The target is a DUF3768 domain-containing protein from Alphaproteobacteria, possibly just one domain of it. The site combines a beta-strand surface with neighboring loops, mixing aromatic, aliphatic and charged side chains.

Target: MLTLVVTTRDRVRTLNDQLRQQQTGGTIVTTPGVRALGAAAVAATLRAIAAFDDFGAYNDPFDEHEFGSVVIEGQTVWFKVEAYDLDLRWHSPDPADPAVTHRIMTLMLPREY

Starting nanobody: AVQLQASGGGFVQPGGSLRLSCAASGFMIMSSGDGWFRQAPGKEREFVSSIYHHYWWNNYADSVKGRFTISRDNSKNTVYLQMNSLRAEDTATYYCAKDWFGFRHHSDDYWGQGTQVTVSS

Predicted structure:
Amino acid sequence: MLTLVVTTRDRVRTLNDQLRQQQTGGTIVTTPGVRALGAAAVAATLRAIAAFDDFGAYNDPFDEHEFGSVVIEGQTVWFKVEAYDLDLRWHSPDPADPAVTHRIMTLMLPREY
Amino acid sequence: AVQLQASGGGFVQPGGSLRLSCAASGFMIMSSGDGWFRQAPGKEREFVSSIYHHYWWNNYADSVKGRFTISRDNSKNTVYLQMNSLRAEDTATYYCAKDWFGFRHHSDDYWGQGTQVTVSS
Repeated sequence: MLTLVVTTRDRVRTLNDQLRQQQTGGTIVTTPGVRALGAAAVAATLRAIAAFDDFGAYNDPFDEHEFGSVVIEGQTVWFKVEAYDLDLRWHSPDPADPAVTHRIMTLMLPREY
Repeated sequence: AVQLQASGGGFVQPGGSLRLSCAASGFMIMSSGDGWFRQAPGKEREFVSSIYHHYWWNNYADSVKGRFTISRDNSKNTVYLQMNSLRAEDTATYYCAKDWFGFRHHSDDYWGQGTQVTVSS
């Protein structure tokens, strides 16, 4: 009999992926530079972010799928998923627990970071 | 190594003002945000204020809202806390912290050295 162990890391990754891929379980925010690309480019960026799978030690040392980079029509766009407390004061006390977490995915240009 | 240097504390009468600053030195690490916390003797450290990514929001503890203002100068990699209308209950050691990318939920916050603020008649 196999015992499946779900770690805090696995739960955080699942919640981050839900927001990234399905655009649910949190808030998506764009920076002024990303908005300036136009609505069609933003929509294409979100689709590319949902399909992104190039996570490795360089951009994802904790295997939680928190950060990545896509290119849309020659423009690099970064995404970052962050877990805050419900009051948006500081980081979440438990990023694996949606009941105490406000999860935000931010799309930004590298120069805006 | 990264060093956080909080400064600007001192002795002030009630109703007075102080401006705290927190500068990072050493190599630069990307951070999600900056915060101010304070601790009075015999009490737990408590949240005072934070400023996150691109300044799209600032937050304040209810006890300081309207009196304290957080701001950041990205060119100097320095965060400030302007404290007006100071009260005796604001007396504490004030600490700055950065919410470092990659440290958030796997480690404790990284704290700078504190600066003492004393408000007394």

All structures and binding effects here are predicted by computation, not measured in a lab. Numbering is sequential along each chain, and substitutions are always in the binder. Each candidate is compared with the parent sequence, the best design up to that point.

### Candidate 1

S32->N, D99->S and F101->G alter a hydrogen bond to target E82, packing on target W90/H91 and packing on target F67/K80, respectively. The set is expected to reduce affinity. N32 loses the bond, while S99 and G101 only graze the target, so lost packing probably contributes.

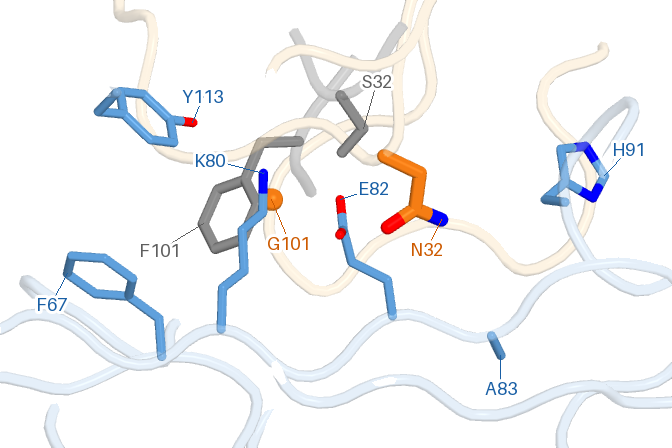
S32->N and F101->G near target F67, K80 and E82, with old side chains gray, new ones orange and target residues blue. In every panel, a dashed line is a polar contact in that particular model; a bond that most other predictions lack is treated as absent in the text.

### Candidate 2

S32->R, Y52->L, D99->W and H106->F replace residues touching target E82, Y84/W90/H91, W90/H91 and F62, respectively. Reduced affinity is expected. R32 forms salt bridges with target E66 and E82, but the binder shifts, perhaps to accommodate W99, and F101 leaves target K80.

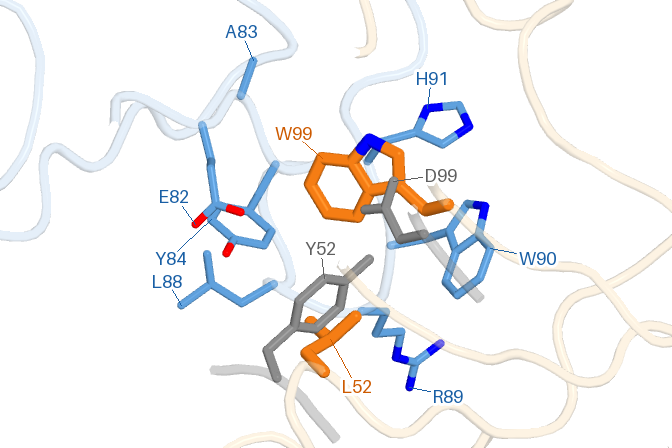
Y52->L and D99->W near target Y84, W90 and H91.

### Candidate 3

S32->N and D99->S return alongside W57->Y and R104->S. W57 contacts target Y84, L88 and I104, and R104 meets target H91. This combination is expected to reduce affinity. Y57 retains only target I104, losing a backbone hydrogen bond to L88, and S104 has no stable partner. Either loss could matter.

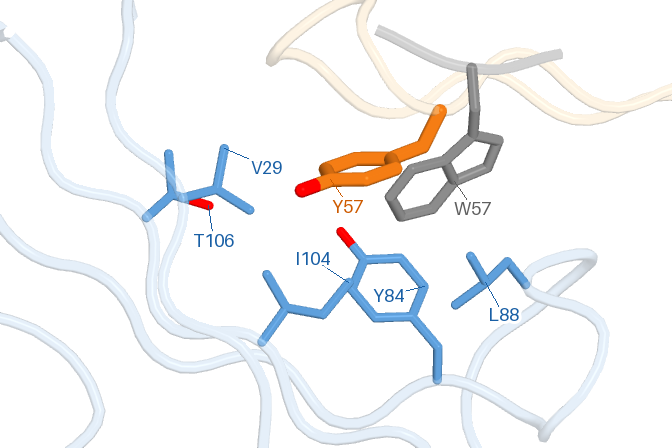
W57->Y near target Y84, L88 and I104.

### Candidate 4

Y52->M and N59->E change CDR2 residues bonded to the backbone of target H91 and L88, while R104->N changes another H91 contact. Affinity is expected to fall. No reliable binding pose emerges, leaving the cause open.

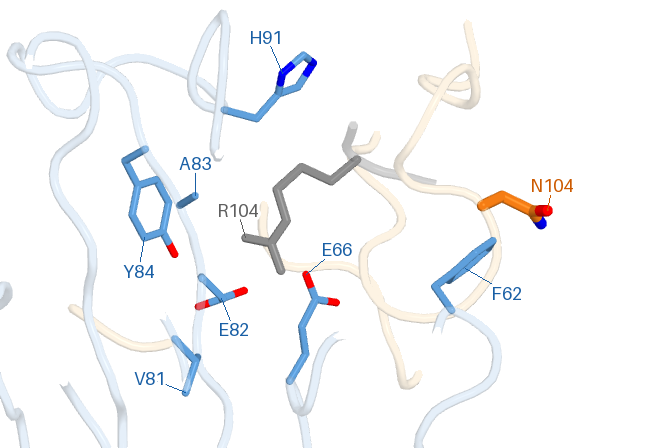
R104->N overlaid on the parent pose near target F62 and H91.

### Candidate 5

H53 rests on target Y113, D99 on target W90/H91, and D109 hydrogen-bonds to that same H91. Making H53->F, D99->Y and D109->L is expected to reduce affinity sharply. The modelled complex is too uncertain to show why.

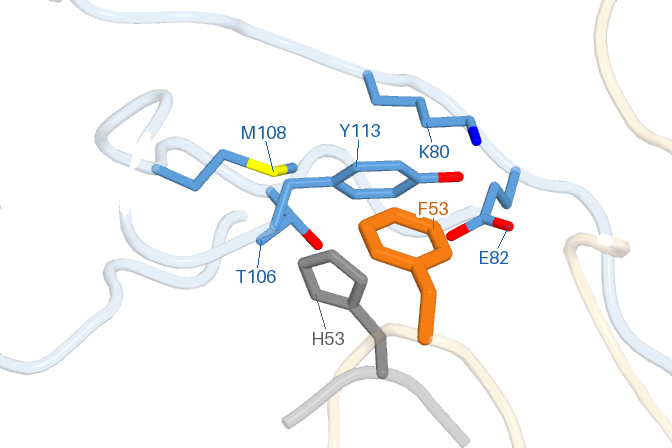
H53->F near target M108 and Y113.

### Candidate 6

W57->V, F101->Y, G102->A and H105->V affect contacts with target Y84/L88/I104, F67/K80, F62 (marginally) and E64/P95, respectively. A large reduction in affinity is expected. The binder cannot be placed reliably, so its new contacts are unknown.

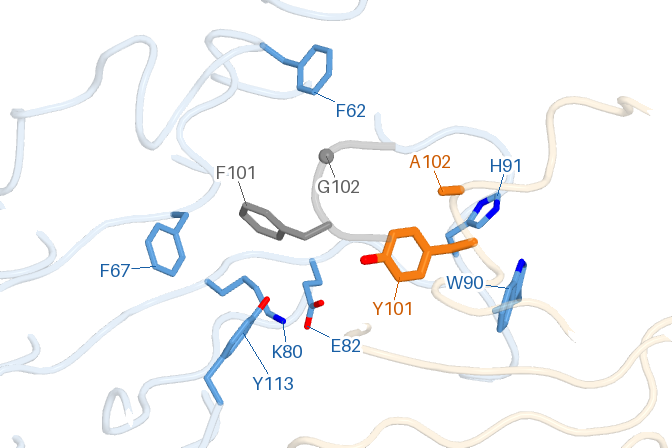
F101->Y and G102->A overlaid on the parent pose near target F62, F67 and K80.

### Candidate 7

W57->Y and N59->D replace residues bonded to target L88's backbone, while D99->Y and H105->M replace partners of target W90/H91 and E64/P95. Together they are expected to reduce affinity greatly. There is no dependable structure to explain it.

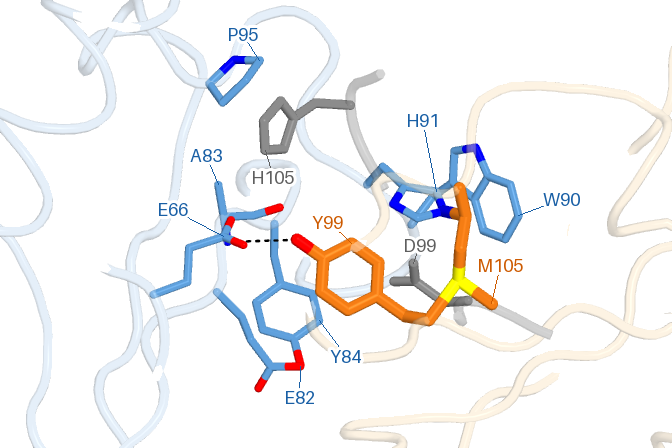
D99->Y and H105->M near target W90, H91 and P95.

### Candidate 8

G35->K enlarges a residue that brushes target W90, and W57->Y and N59->Q revisit the partners of target L88. Expected affinity drops steeply. Lysine might crowd the tryptophan, but the pose is too uncertain to tell.

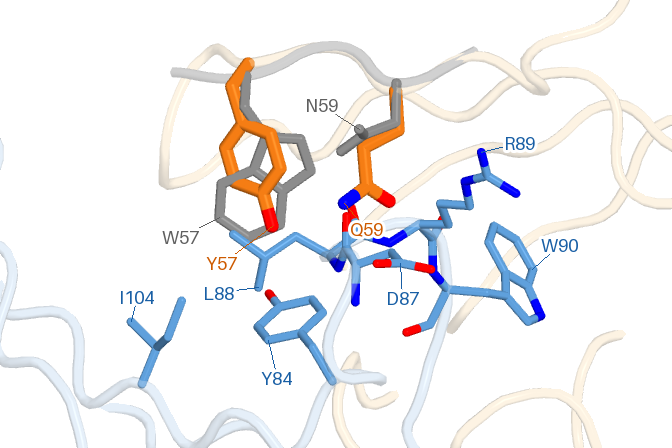
W57->Y and N59->Q overlaid on the parent pose near target L88 and R89.

### Candidate 9

The substitutions are Y52->L, Y55->I, W57->F and F103->R. Y52 and W57 both touch target Y84 and bond to the target backbone, whereas Y55 and F103 lack stable contacts. The set is expected to enhance affinity, and it becomes the parent sequence.

L52 now lies against target Y84/L88, I55 against Y84/I104, F57 against L88 and R103 against F62. Binder H54 also gains target K80 and E82. A better hydrophobic fit across CDR2 plausibly outweighs the lost hydrogen bonds, though no substitution is isolated, and Y52->L also appears in the unfavorable candidate 2.

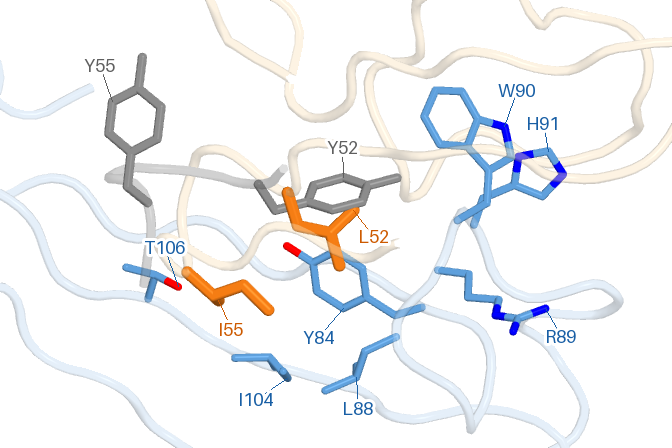
Y52->L and Y55->I near target Y84, L88 and I104.

### Candidate 10

This candidate makes G33->W, W56->H, F101->Q and G102->Y. Both glycines only skim the target, W56 touches target T31, and F101 now sits against target E82, Y84, W90 and H91. The changes are expected to reduce affinity. W33 reaches target Y84/R89/W90, but the binder moves, S50 loses target R89/W90, and the other new residues hardly engage. The added bulk may displace useful contacts.

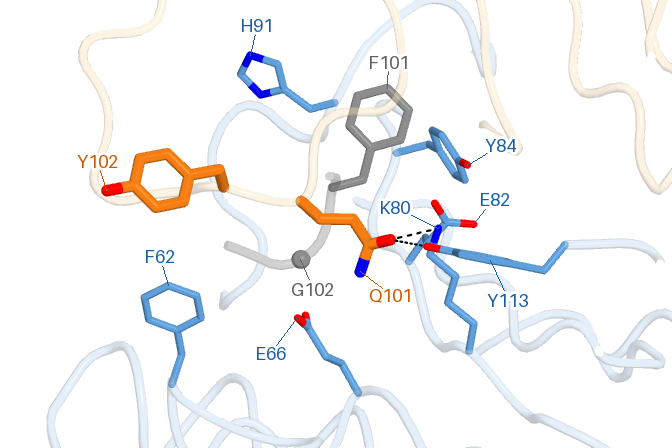
F101->Q and G102->Y near target E66, E82 and Y84.

### Candidate 11

G33->A and D99->S change residues beside target W90. H54->L replaces a histidine that contacts target K80, M108 and Y113 and hydrogen-bonds to E82. This is expected to enhance affinity greatly, and all three substitutions enter the parent sequence.

A33 now packs against target W90, as S99 still does. L54 loses the hydrogen bond but keeps the packing and adds target T106. The alanine methyl may fill a small gap, while leucine probably suits the surrounding nonpolar atoms. Their separate contributions are unknown.

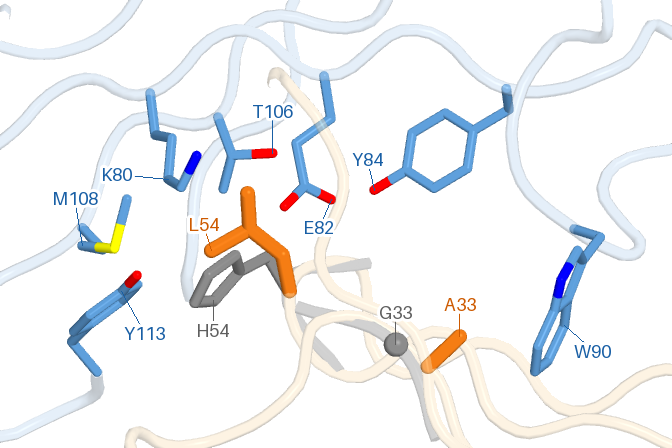
H54->L and G33->A near target W90, T106 and M108.

### Candidate 12

F101->G removes the ring lying against target E82/Y84/W90/H91, while G102->N and H105->Y change largely unengaged residues. Affinity is expected to be much reduced. N102 reaches target P95, but G101 merely brushes target E82 and Y105 finds no partner. The missing ring is the likeliest cause.

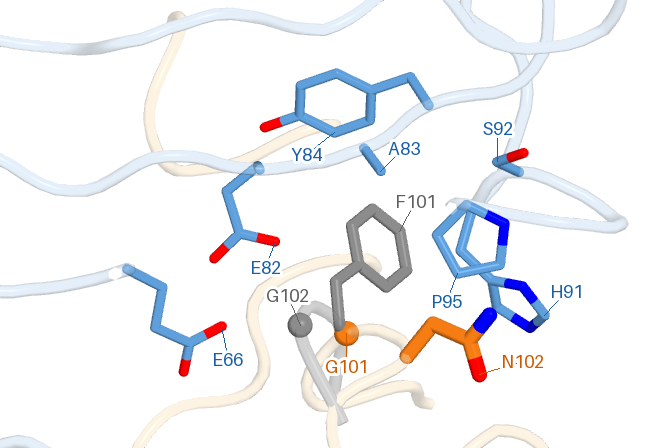
F101->G and G102->N near target E82, Y84 and P95.

### Candidate 13

A33->M, D34->M and S99->V all border target W90, with D34 only just in contact. They are expected to reduce affinity substantially. M33 moves onto target Y84/L88, V99 touches target Y84/W90, and the shifted binder loses S50's hold on target R89/W90. That suggests overcrowding.

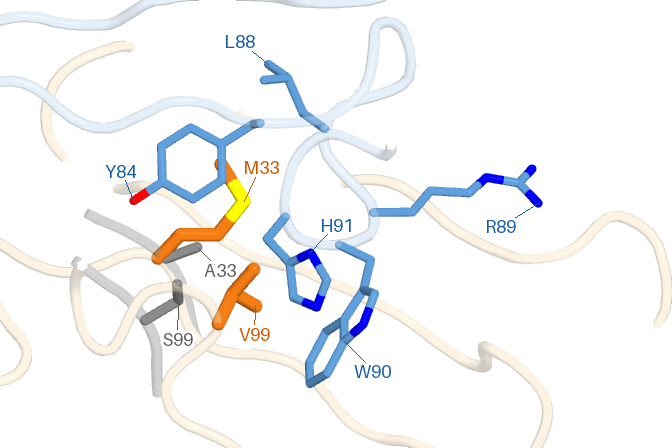
S99->V and A33->M near target Y84 and W90, with the parent overlaid on the new pose.

### Candidate 14

L54->Y, F57->D and D109->T alter packing around target M108, packing on target L88 and hydrogen bonds to target W90/H91. Expected affinity is essentially unchanged, and the parent sequence stays. Y54 keeps most of leucine's contacts, while D57 and T109 nearly disengage. New hydrogen bonds from W56 and the Y54 backbone to target Y113 may compensate.

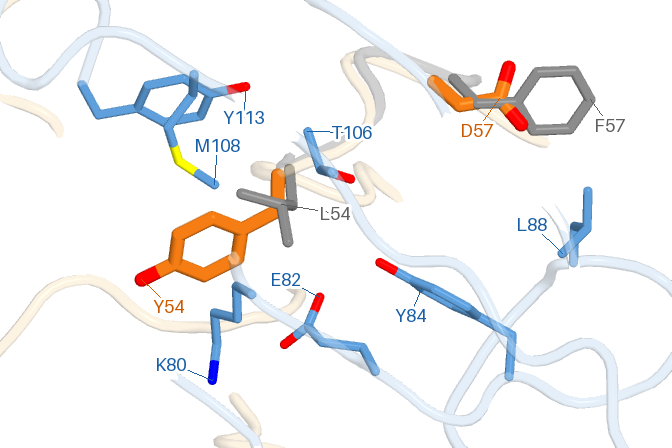
L54->Y and F57->D near target L88, M108 and Y113.

### Candidate 15

D34->M and F101->G recur, at the edge of target W90 and against it, with R104->S and H106->S replacing partners of target F62 and P95. A marked reduction in affinity is expected. S104 gains hydrogen bonds to target E64, but G101 and S106 lose contact. The new polar interactions apparently cannot replace the ring packing.

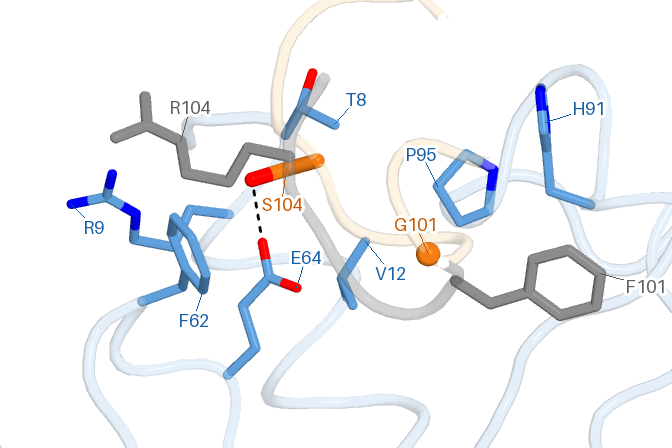
R104->S and F101->G near target F62, E64 and H91.

### Candidate 16

G35->Y, S50->D, W56->F and H106->Y change residues meeting target W90 (lightly), R89/W90, P32 and P95, respectively. These are expected to reduce affinity severely. Bulk and charge beside target W90 could be responsible, but no trustworthy pose supports that guess.

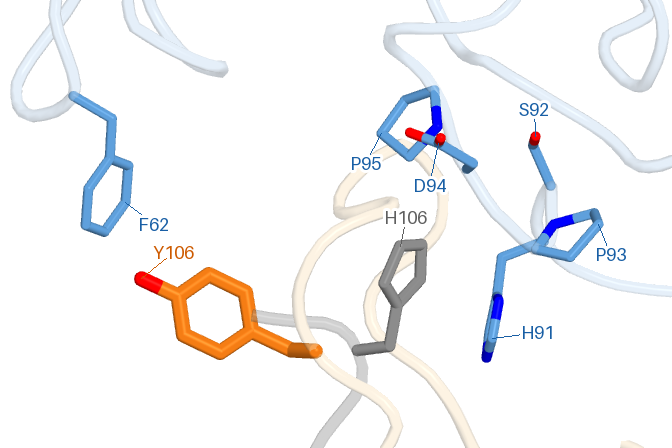
H106->Y overlaid on the parent pose near target P93 and P95.

### What the predictions favor

Candidate 11 is the best design, with predicted affinity far above the start and a confidently modelled interface. It carries G33->A, Y52->L, H54->L, Y55->I, W57->F, D99->S and F103->R.

Final nanobody: AVQLQASGGGFVQPGGSLRLSCAASGFMIMSSADGWFRQAPGKEREFVSSILHLIWFNNYADSVKGRFTISRDNSKNTVYLQMNSLRAEDTATYYCAKSWFGRRHHSDDYWGQGTQVTVSS

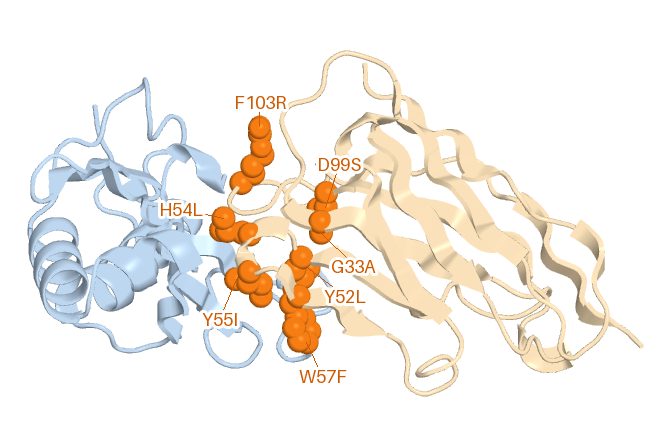
The final complex, with the target pale blue, the binder pale orange and substituted side chains as orange spheres.

The predictions favor enclosing target W90 with small binder residues (A33, S50, A97 and S99) alongside the rings of F37 and F101. In CDR2, they favor hydrophobic side chains: L52, I55 and F57 over target Y84/L88/I104, and L54 beside target T106/M108/Y113. Polar binder residues supply hydrogen bonds, S32 to target E82, S50 and N59 to the target backbone at D87 to R89, and D109 to target W90/H91. Binder positions 54, 57 and 109 show some tolerance when changed together.

Avoid stripping the ring from binder position 101 or putting bulky residues at 33, 35 or 99. Every candidate that does so has lower predicted affinity, although each also carries other substitutions.